A protein loop is an awkward thing for a helix to hold. Its exposed backbone amides and carbonyls need hydrogen-bond partners once water is pushed aside, and a helix, whose own backbone is largely spoken for, has to supply them from side chains. The site here, on an ADF-H domain-containing protein from Spiruromorpha, poses that problem with a loop of mixed greasy and polar residues beside an acidic stretch of helix.

The target sequence: MLIKGLFLPIFDWTVHGAVEMGTLKICAVPADVKDELERFRFSRKRSTNALILKIDPVKQLIVLDRKLENCDPSVISDELPVQQPRYIVISYERVHDDGRLSYPLCLILYSPPGCCPQLRVMYAGSRNNLAKECQLNKNLEIREADELTKELLESKL

The starting design, a 79-residue minibinder: SRERKREYHRRRRNLRAKFIGKFRKMRLNMERKIAAARAKGLGEAAEAQIKKKYYDAFLIADNEYLAQLDEIDEEEAND

Predicted structure:
């Protein structure tokens, strides 16, 4: 393992080392994704809606993967890869006991156990910056797509 | 229609189940090769090389899955 630096994270996970290599870069949220997140936050749609975002690992950018409208959590989970992480920004339609509706927002990190460690690190490392761009305080992590359920969301939101 | 919507959902679920099975087999193969490398004392670099090979293959197969999922989505949108 090491033509490379002794200690810190590295781009070349298979060979690397040496004198000091660069640190893993936090993936940027480009302007078009920021605009989409803003539109999503200010949407007045009375339904459960979601944006699925992914990291382009070559460009180290967060990009929109999928936009889902009027969807239940099972539809969202059916659109997730099996072995790759994703971010999910969900506006969940919650019906309270008194019949009142609310639309809590949540950032979910989907981090399946079969994904490569480099991707897992990139998604984990970029999550807080993305949460800041979404202006969200609620964060969740799931490891299996089928954990994304009405029951989970209502217990955490 | 509701019947056609259920058909597309079933196709997505079947496609996902197919690929989950494929990934399970690939993971078992990777684990077997790593165990063999450990038994031979080949070192952490050899294990990392095995993992890299399989994680690259996982990514390719998962992108194949997503491409086929996109085909189902496009058919439904055009229906």
């Amino acid at each position: 393992m090491l033509i490379k630096g002794l200690f810190l994270p590295i781009f070349d996970w298979t060979v690397h080392g040496a004198v000091e290599m660069g640190t893993l870069k936090i993936c940027a949220v480009p302007a078009d994704v920021k605009d989409e997140l803003e539109r999503f936050r200010f949407s007045r749609k009375r339904s459960t809606n979601a944006l699925i975002l992914k990291i382009d690992p070559v460009k180290q950018l967060i990009v929109l993967d999928r936009k889902l409208e009027n969807c239940d959590p099972s539809v969202i989970s059916d659109e997730l890869p099996v072995q790759q992480p994703r971010y999910i920004v969900i506006s969940y339609e919650r019906v309270h006991d008194d019949g009142r509706l609310s639309y809590p927002l949540c950032l979910i990190l989907y981090s399946p156990p079969g994904c490569c460690p480099q991707l897992r690190v990139m998604y984990a490392g970029s999550r807080n910056n993305l949460a800041k761009e979404c202006q969200l305080n609620k964060n969740l992590e799931i490891r299996e797509a089928d954990e994304l359920t009405k029951e989970l969301l209502e217990s955490k939101l | 229609s509701r019947e056609r919507k259920r058909e597309y959902h079933r196709r997505r679920r079947n496609l996902r189940a197919k690929f989950i099975g494929k990934f399970r087999k690939m993971r078992l193969n990777m684990e077997r090769k790593i165990a063999a490398a450990r038994a031979k004392g080949l070192g952490e670099a050899a294990e990392a090389q095995i993992k890299k090979k399989y994680y690259d293959a996982f990514l390719i197969a998962d992108n194949e899955y997503l491409a086929q999922l996109d085909e189902i989505d496009e058919e439904e949108a055009n229906d």

All the structures and outcomes described here are computed predictions, and none has been measured in an experiment.

At the start, binder D62 on helix 2 lies along the target's P81–Q84 loop and hydrogen-bonds to its backbone, as R16 does from helix 1 at target L80 and P81. Binder I20, F23 and Y65 gather around target V82, while H9, R12 and R13 meet the target's acidic D78 and E79. Each trial is compared with the parent sequence, meaning the best design so far.

Trial 1 makes F58→Q on helix 2, and the variant scores far below the parent sequence. The phenylalanine only grazes target G114, yet with glutamine the binder cannot be placed reliably. So small a contact does not explain the loss, and the mutation is set aside.

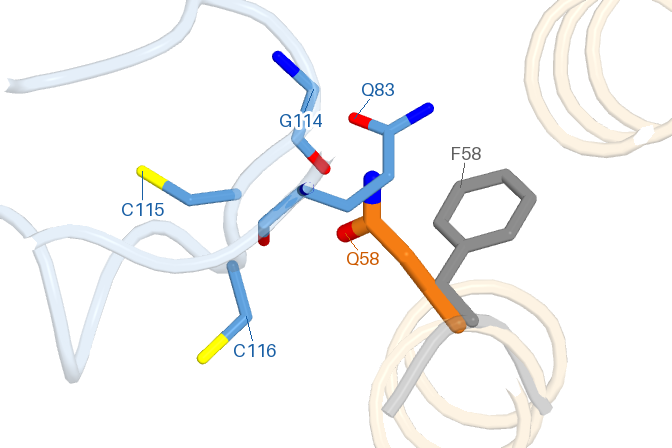
F58→Q laid onto the parent's pose near target Q83, G114, C115 and C116, with the old side chain gray, the new one orange and target residues blue. Each close-up shows one of several predicted models, with close polar atoms joined by dashes; the discussion ignores those that don't recur across predictions.

Trial 2 pairs I20→V with I34→V on helix 1, and the modelled interaction gets stronger. Each side chain loses a carbon but stays branched and nonpolar. Binder V20 rests against target V82 as the isoleucine did, and position 34 has no lasting target contact either way. The contacts do not reveal which mutation helps. Both enter the parent sequence.

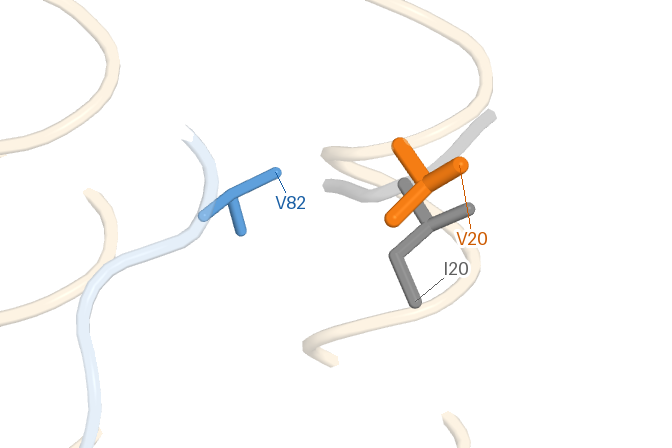
I20→V beside target V82.

In trial 3, Y65→R and L66→T on helix 2 are computed to be strongly unfavorable. The old side chains cover target V82 and P81, respectively. In the variant the binder shifts: its R65 touches target P81 and hydrogen-bonds to the E79 backbone, but sits near the target's positive R86, while its T66 meets target K54 and D65. Binder R16 loses its hold on the loop. Lost nonpolar cover and charge repulsion may both contribute.

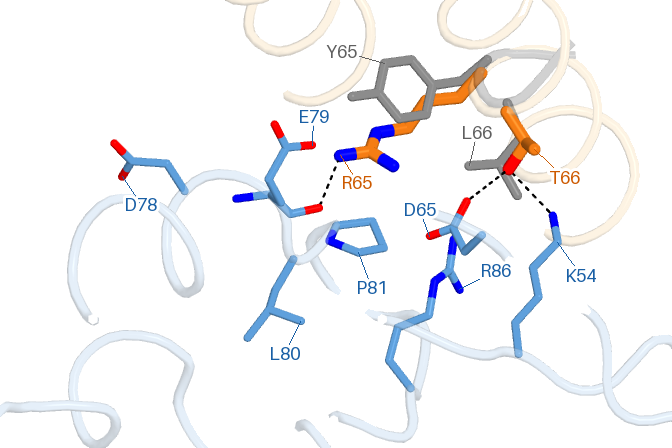
Y65→R and L66→T, with the old binder laid onto the new pose, among target K54, D65, D78–P81 and R86.

Trial 4 introduces L59→N and L69→N, and scores far below the parent sequence. These helix 2 leucines lean on target Q84 and E79, and without them no dependable binding geometry emerges. Even polar target residues have methylene groups that leucine can cover. Asparagine is probably worse at that job, and it is also a poorer helix former.

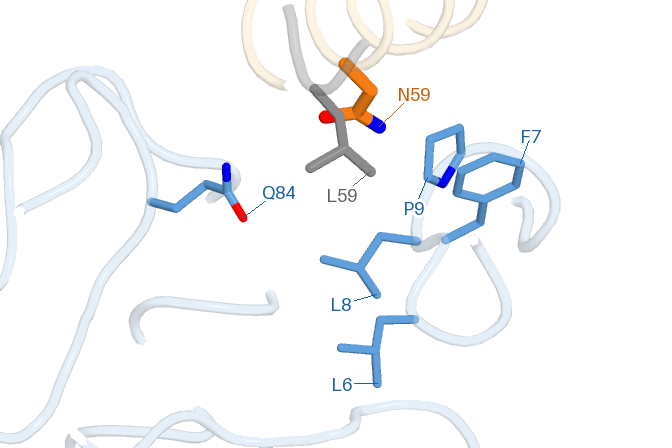
L59→N overlaid on the parent's pose, near target L6–P9 and Q84.

With R12→Y on helix 1 in trial 5, the modelled interaction gets much weaker. In the parent sequence the arginine lies against target D78, whereas the tyrosine variant has no well-defined placement. A flexible, positive side chain plausibly suits this acidic patch better than a neutral ring.

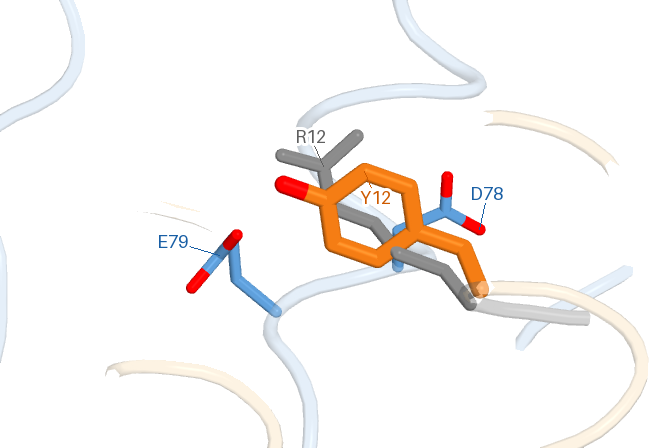
R12→Y on the parent's pose, facing target D78 and E79.

Trial 6, L69→V, scores about level with the parent sequence. Leucine sits against target E79, while the shorter valine only brushes D78 and E79. Close contact at this end of helix 2 therefore seems dispensable, but nothing is gained and L69 stays.

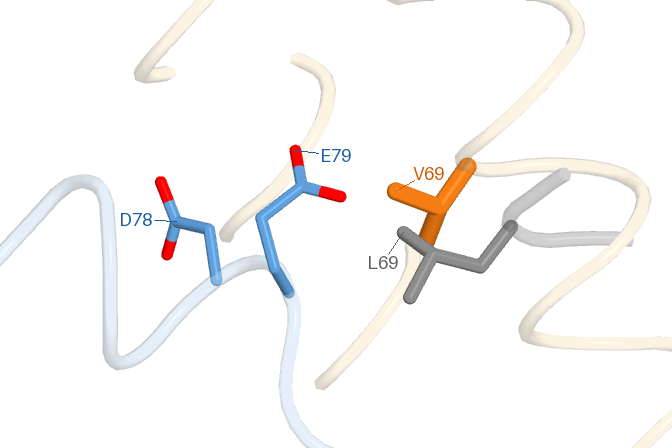
L69→V next to target D78 and E79.

Trial 7 combines V20→F with D56→T and is computed to be very unfavorable. Binder V20 touches target V82, D56 on helix 2 has no regular partner, and the variant's position is uncertain. A phenyl ring may crowd the space around V82, though threonine could also be unsettling its helix.

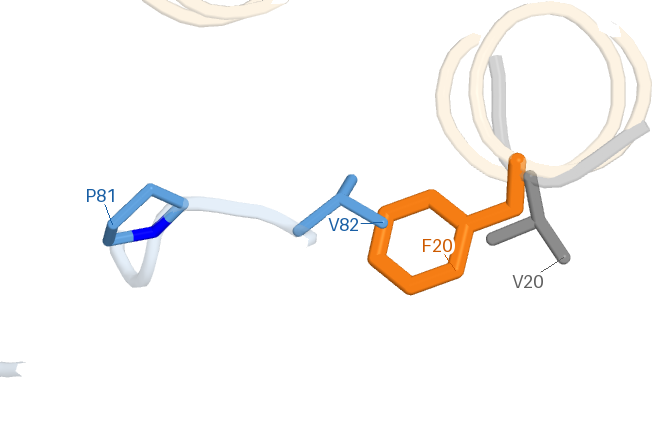
V20→F superimposed on the parent's pose, by target P81 and V82.

The mutations in trial 8 are H9→R and F23→L, and the modelled interaction weakens sharply. On helix 1, H9 makes only glancing contact with target V75 and D78, while F23 spans V82 and Q83. No trustworthy arrangement is found for the variant. Losing the broad aromatic face is a reasonable suspect, but its effect cannot be separated from that of the new arginine.

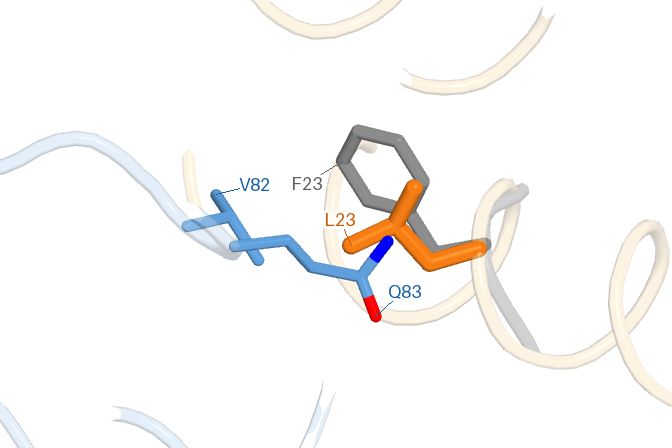
F23→L on the parent's pose, against target V82 and Q83.

Trial 9, F23→I with L69→F, scores far below the parent sequence. The binder gives up a ring over target V82 and Q83, adds one where leucine met target E79, and no longer settles convincingly. Isoleucine may cover the loop poorly, or phenylalanine may be too bulky beside the acidic helix.

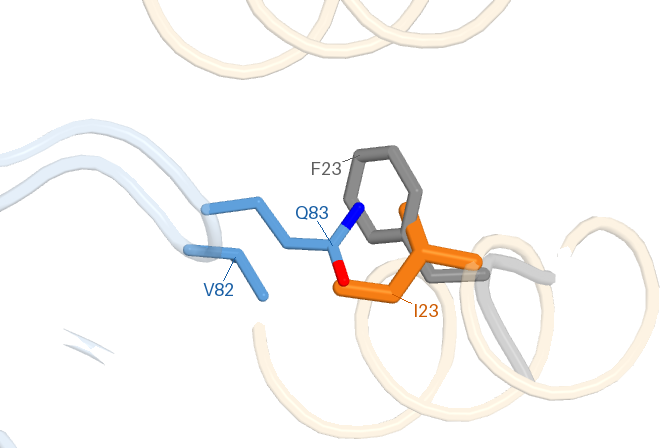
F23→I laid onto the parent's pose at target V82 and Q83.

In trial 10, R27→H and D56→L make the modelled interaction much weaker. In this parent sequence, R27 reaches from helix 1 to hydrogen-bond with the backbone of target G114, and D56 has no persistent contact. The variant's contacts cannot be read with confidence. Histidine is probably too short for that bond, although removing the charge at position 56 could matter too.

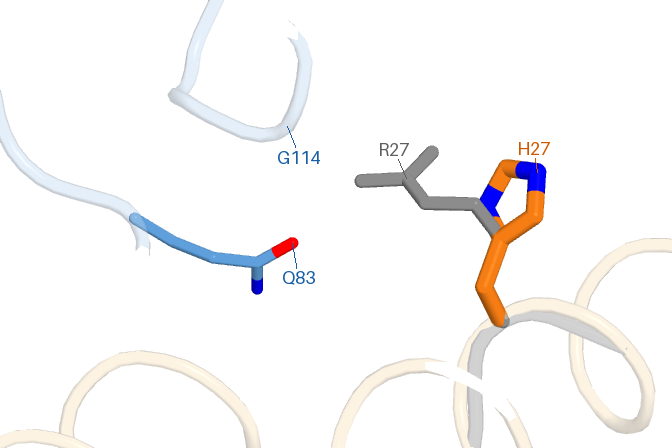
R27→H overlaid on the parent's pose, near target Q83 and G114.

Trial 11 brings D56→E together with L66→A, a pair computed to be strongly unfavorable. Binder L66 lies against the ring of target P81, and the variant lacks a reliable docking. Since the mutation at 56 preserves charge at a position with no stable target contact, lost cover over the proline is the likelier cause, though it is not isolated.

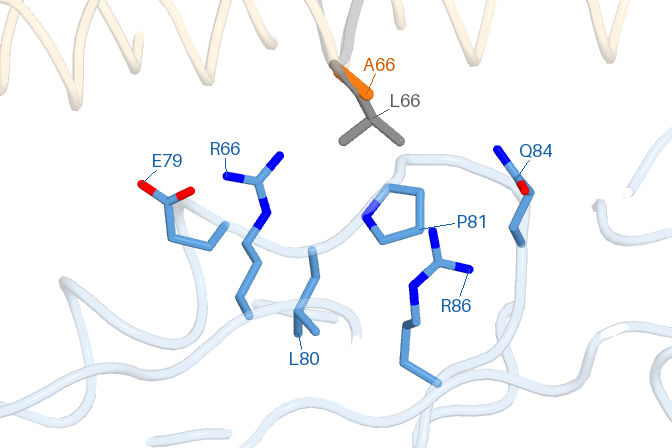
L66→A on the parent's pose, with target R66, E79–P81, Q84 and R86.

Trial 12 makes F58→Q again, now alongside V20 and V34, and it scores above the parent sequence. Here the phenylalanine has no consistent target contact, while glutamine lies against target Q83 and hydrogen-bonds to the G114 backbone. Its amide offers a partner that a phenyl ring cannot, which likely accounts for the gain.

Q58 joins the parent sequence. The same mutation fares very badly in trial 1, so its predicted value appears to depend on one or both valines, for reasons the contacts leave unclear.

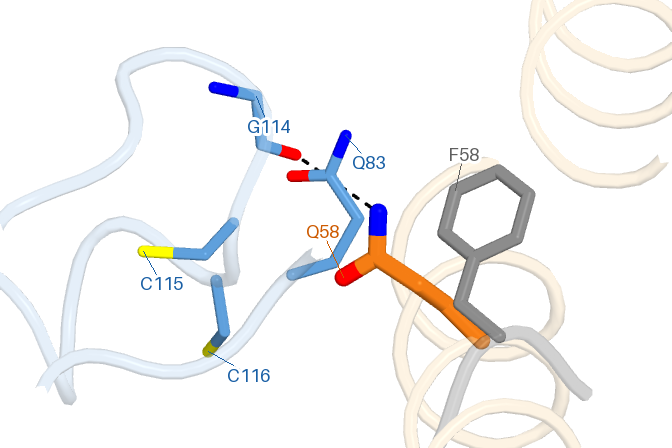
F58→Q among target Q83, G114, C115 and C116.

Trial 13 tries F23→Y with L66→F, and the modelled interaction gets far weaker. The original binder residues cover target P81, V82 and Q83 between them, and the variant has no clear seat on the target. Both replacements are larger, suggesting that at least one of these positions has little room for an added hydroxyl or ring.

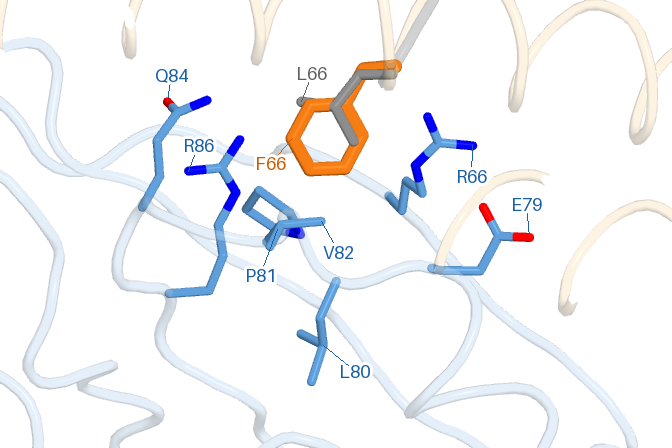
L66→F superimposed on the parent's pose, near target R66, E79–V82, Q84 and R86.

In trial 14, the combination of R12→S and R13→M scores far below the parent sequence. Binder R12 rests on target D78 and R13 just reaches it; with both replaced, the binder's placement becomes doubtful. As in trial 5, removing positive charge opposite the acidic helix is a plausible cause.

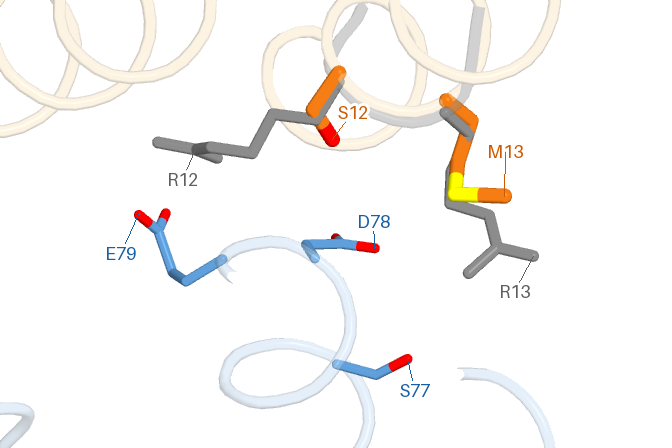
R12→S and R13→M on the parent's pose, opposite target S77, D78 and E79.

Trial 15 makes R16→K and L59→Y, leaving the modelled interaction essentially unchanged. Arginine hydrogen-bonds to target Y110 and the backbone of L80 and P81, whereas lysine merely skims V82 and A145. Meanwhile, tyrosine keeps the leucine's contact with target Q84 and extends to I10, F11 and L119, and binder D70 ends up near the like-charged target E79. New packing may offset lost hydrogen bonds, but neither mutation is tested alone, and neither is kept.

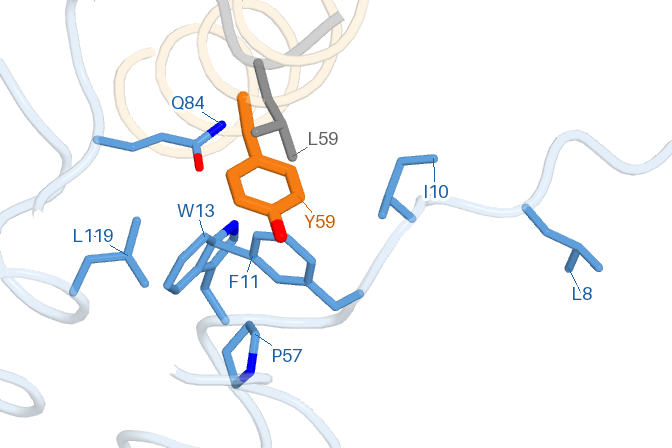
L59→Y amid target L8, I10, F11, W13, P57, Q84 and L119.

F23→G, in trial 16, is computed to be highly unfavorable. Contact from this position to target V82 and Q83 disappears. Binder R16 also lets go of target P81 and V82, and binder N63 loses its hydrogen bond to Q84, despite new contacts elsewhere with target K4, I10 and D78. The ring seems to help seat the whole loop, though glycine may also loosen helix 1.

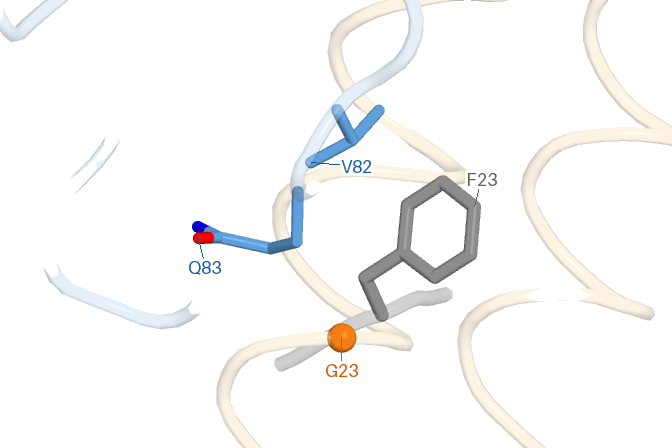
F23→G beside target V82 and Q83.

Trial 17 makes D62→N, and the variant scores far below the parent sequence. The aspartate nestles along target P81–Q84, hydrogen-bonding to the backbone of V82, Q83 and Q84 and to the Q84 side chain. Asparagine is nearly the same size, yet yields no credible complex. A carboxylate accepts hydrogen bonds on both oxygens, so turning one into a donor and removing the charge probably spoils the match with the loop's NH groups.

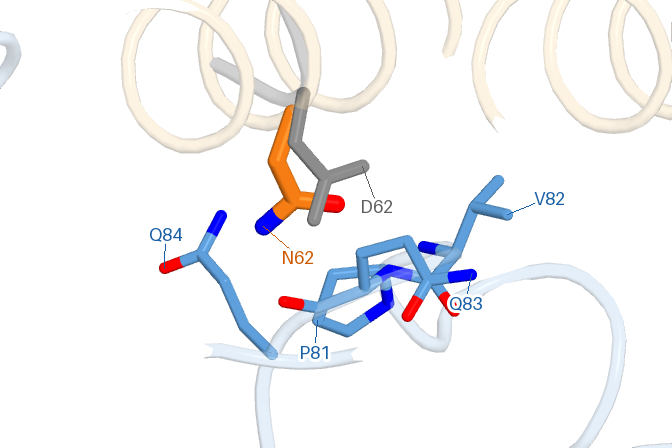
D62→N laid onto the parent's pose, along target P81–Q84.

With H9→E and D73→N in trial 18, the modelled interaction becomes much weaker. Binder H9 hydrogen-bonds to target D78, and D73 forms a salt bridge with target R66 while sitting near the acidic E79. Neither replacement holds a contact, the binder shifts, and its R16 and D62 each lose part of their grip on the loop. These outer positions may help keep the center aligned.

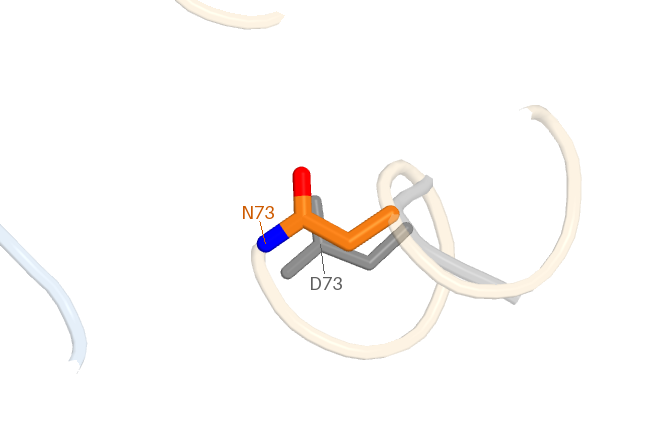
D73→N, with the old binder laid onto the new pose and no target residue near enough to draw.

Trial 19 pairs R13→I with D62→E and is computed to be strongly unfavorable. Binder R13 touches target D78 only lightly, D62 is closely engaged with the loop, and the variant cannot be positioned with any certainty. Glutamate keeps the charge, but its extra methylene may push the carboxylate out of register. Losing the arginine could contribute as well.

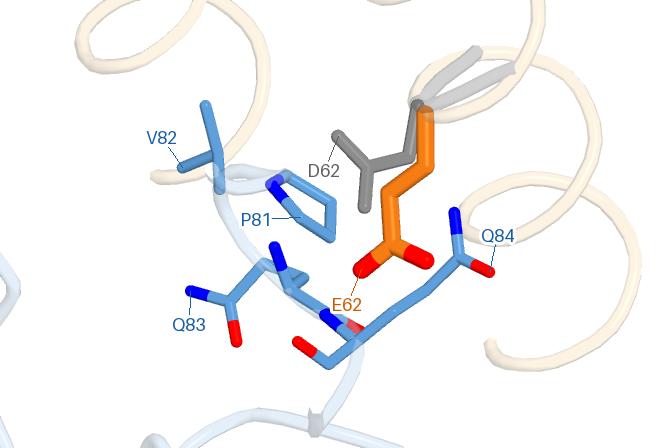
D62→E overlaid on the parent's pose, along target P81–Q84.

The best design overall comes from trial 12 and carries I20→V, I34→V and F58→Q. It scores far above the starting design, and its interface is predicted with confidence.

Its sequence: SRERKREYHRRRRNLRAKFVGKFRKMRLNMERKVAAARAKGLGEAAEAQIKKKYYDAQLIADNEYLAQLDEIDEEEAND

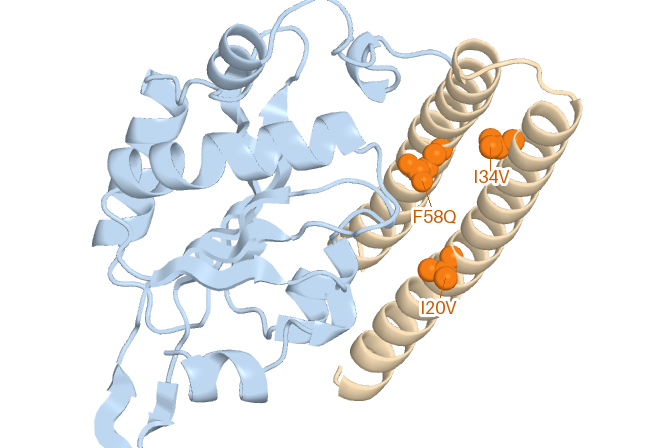
The whole final complex, with the target pale blue, the binder pale orange and the side chains from I20→V, I34→V and F58→Q as orange spheres.

The predictions favor a binder that satisfies the backbone of the target's L80–Q84 loop and covers its nonpolar surfaces. At the center they favor aspartate at binder position 62 and phenylalanine at 23, both supported by single mutations. Binder L66 and Y65 complete the cover over target P81 and V82, although the evidence for them comes from paired mutations. Valines at 20 and 34 are favored together, and in their company so is a glutamine at 58 that reaches the target's G114 backbone. Binder R16 adds hydrogen bonds to the loop, though lysine is tolerated when tyrosine comes in at 59.

Around that center, the favored design sets H9, R12 and R13 toward target D78, D70 and D73 toward target R66, Y55 against target C115–P117, and L59 and N63 against target Q84. Position 69 accepts leucine or valine. The computed results argue against neutralizing D62, removing the ring at 23 or taking positive charge away from the target's acidic helix. More tentatively, they argue against lengthening the side chain at 62, adding bulk beside target P81 and V82, or trading the binder's interface leucines for small or polar residues.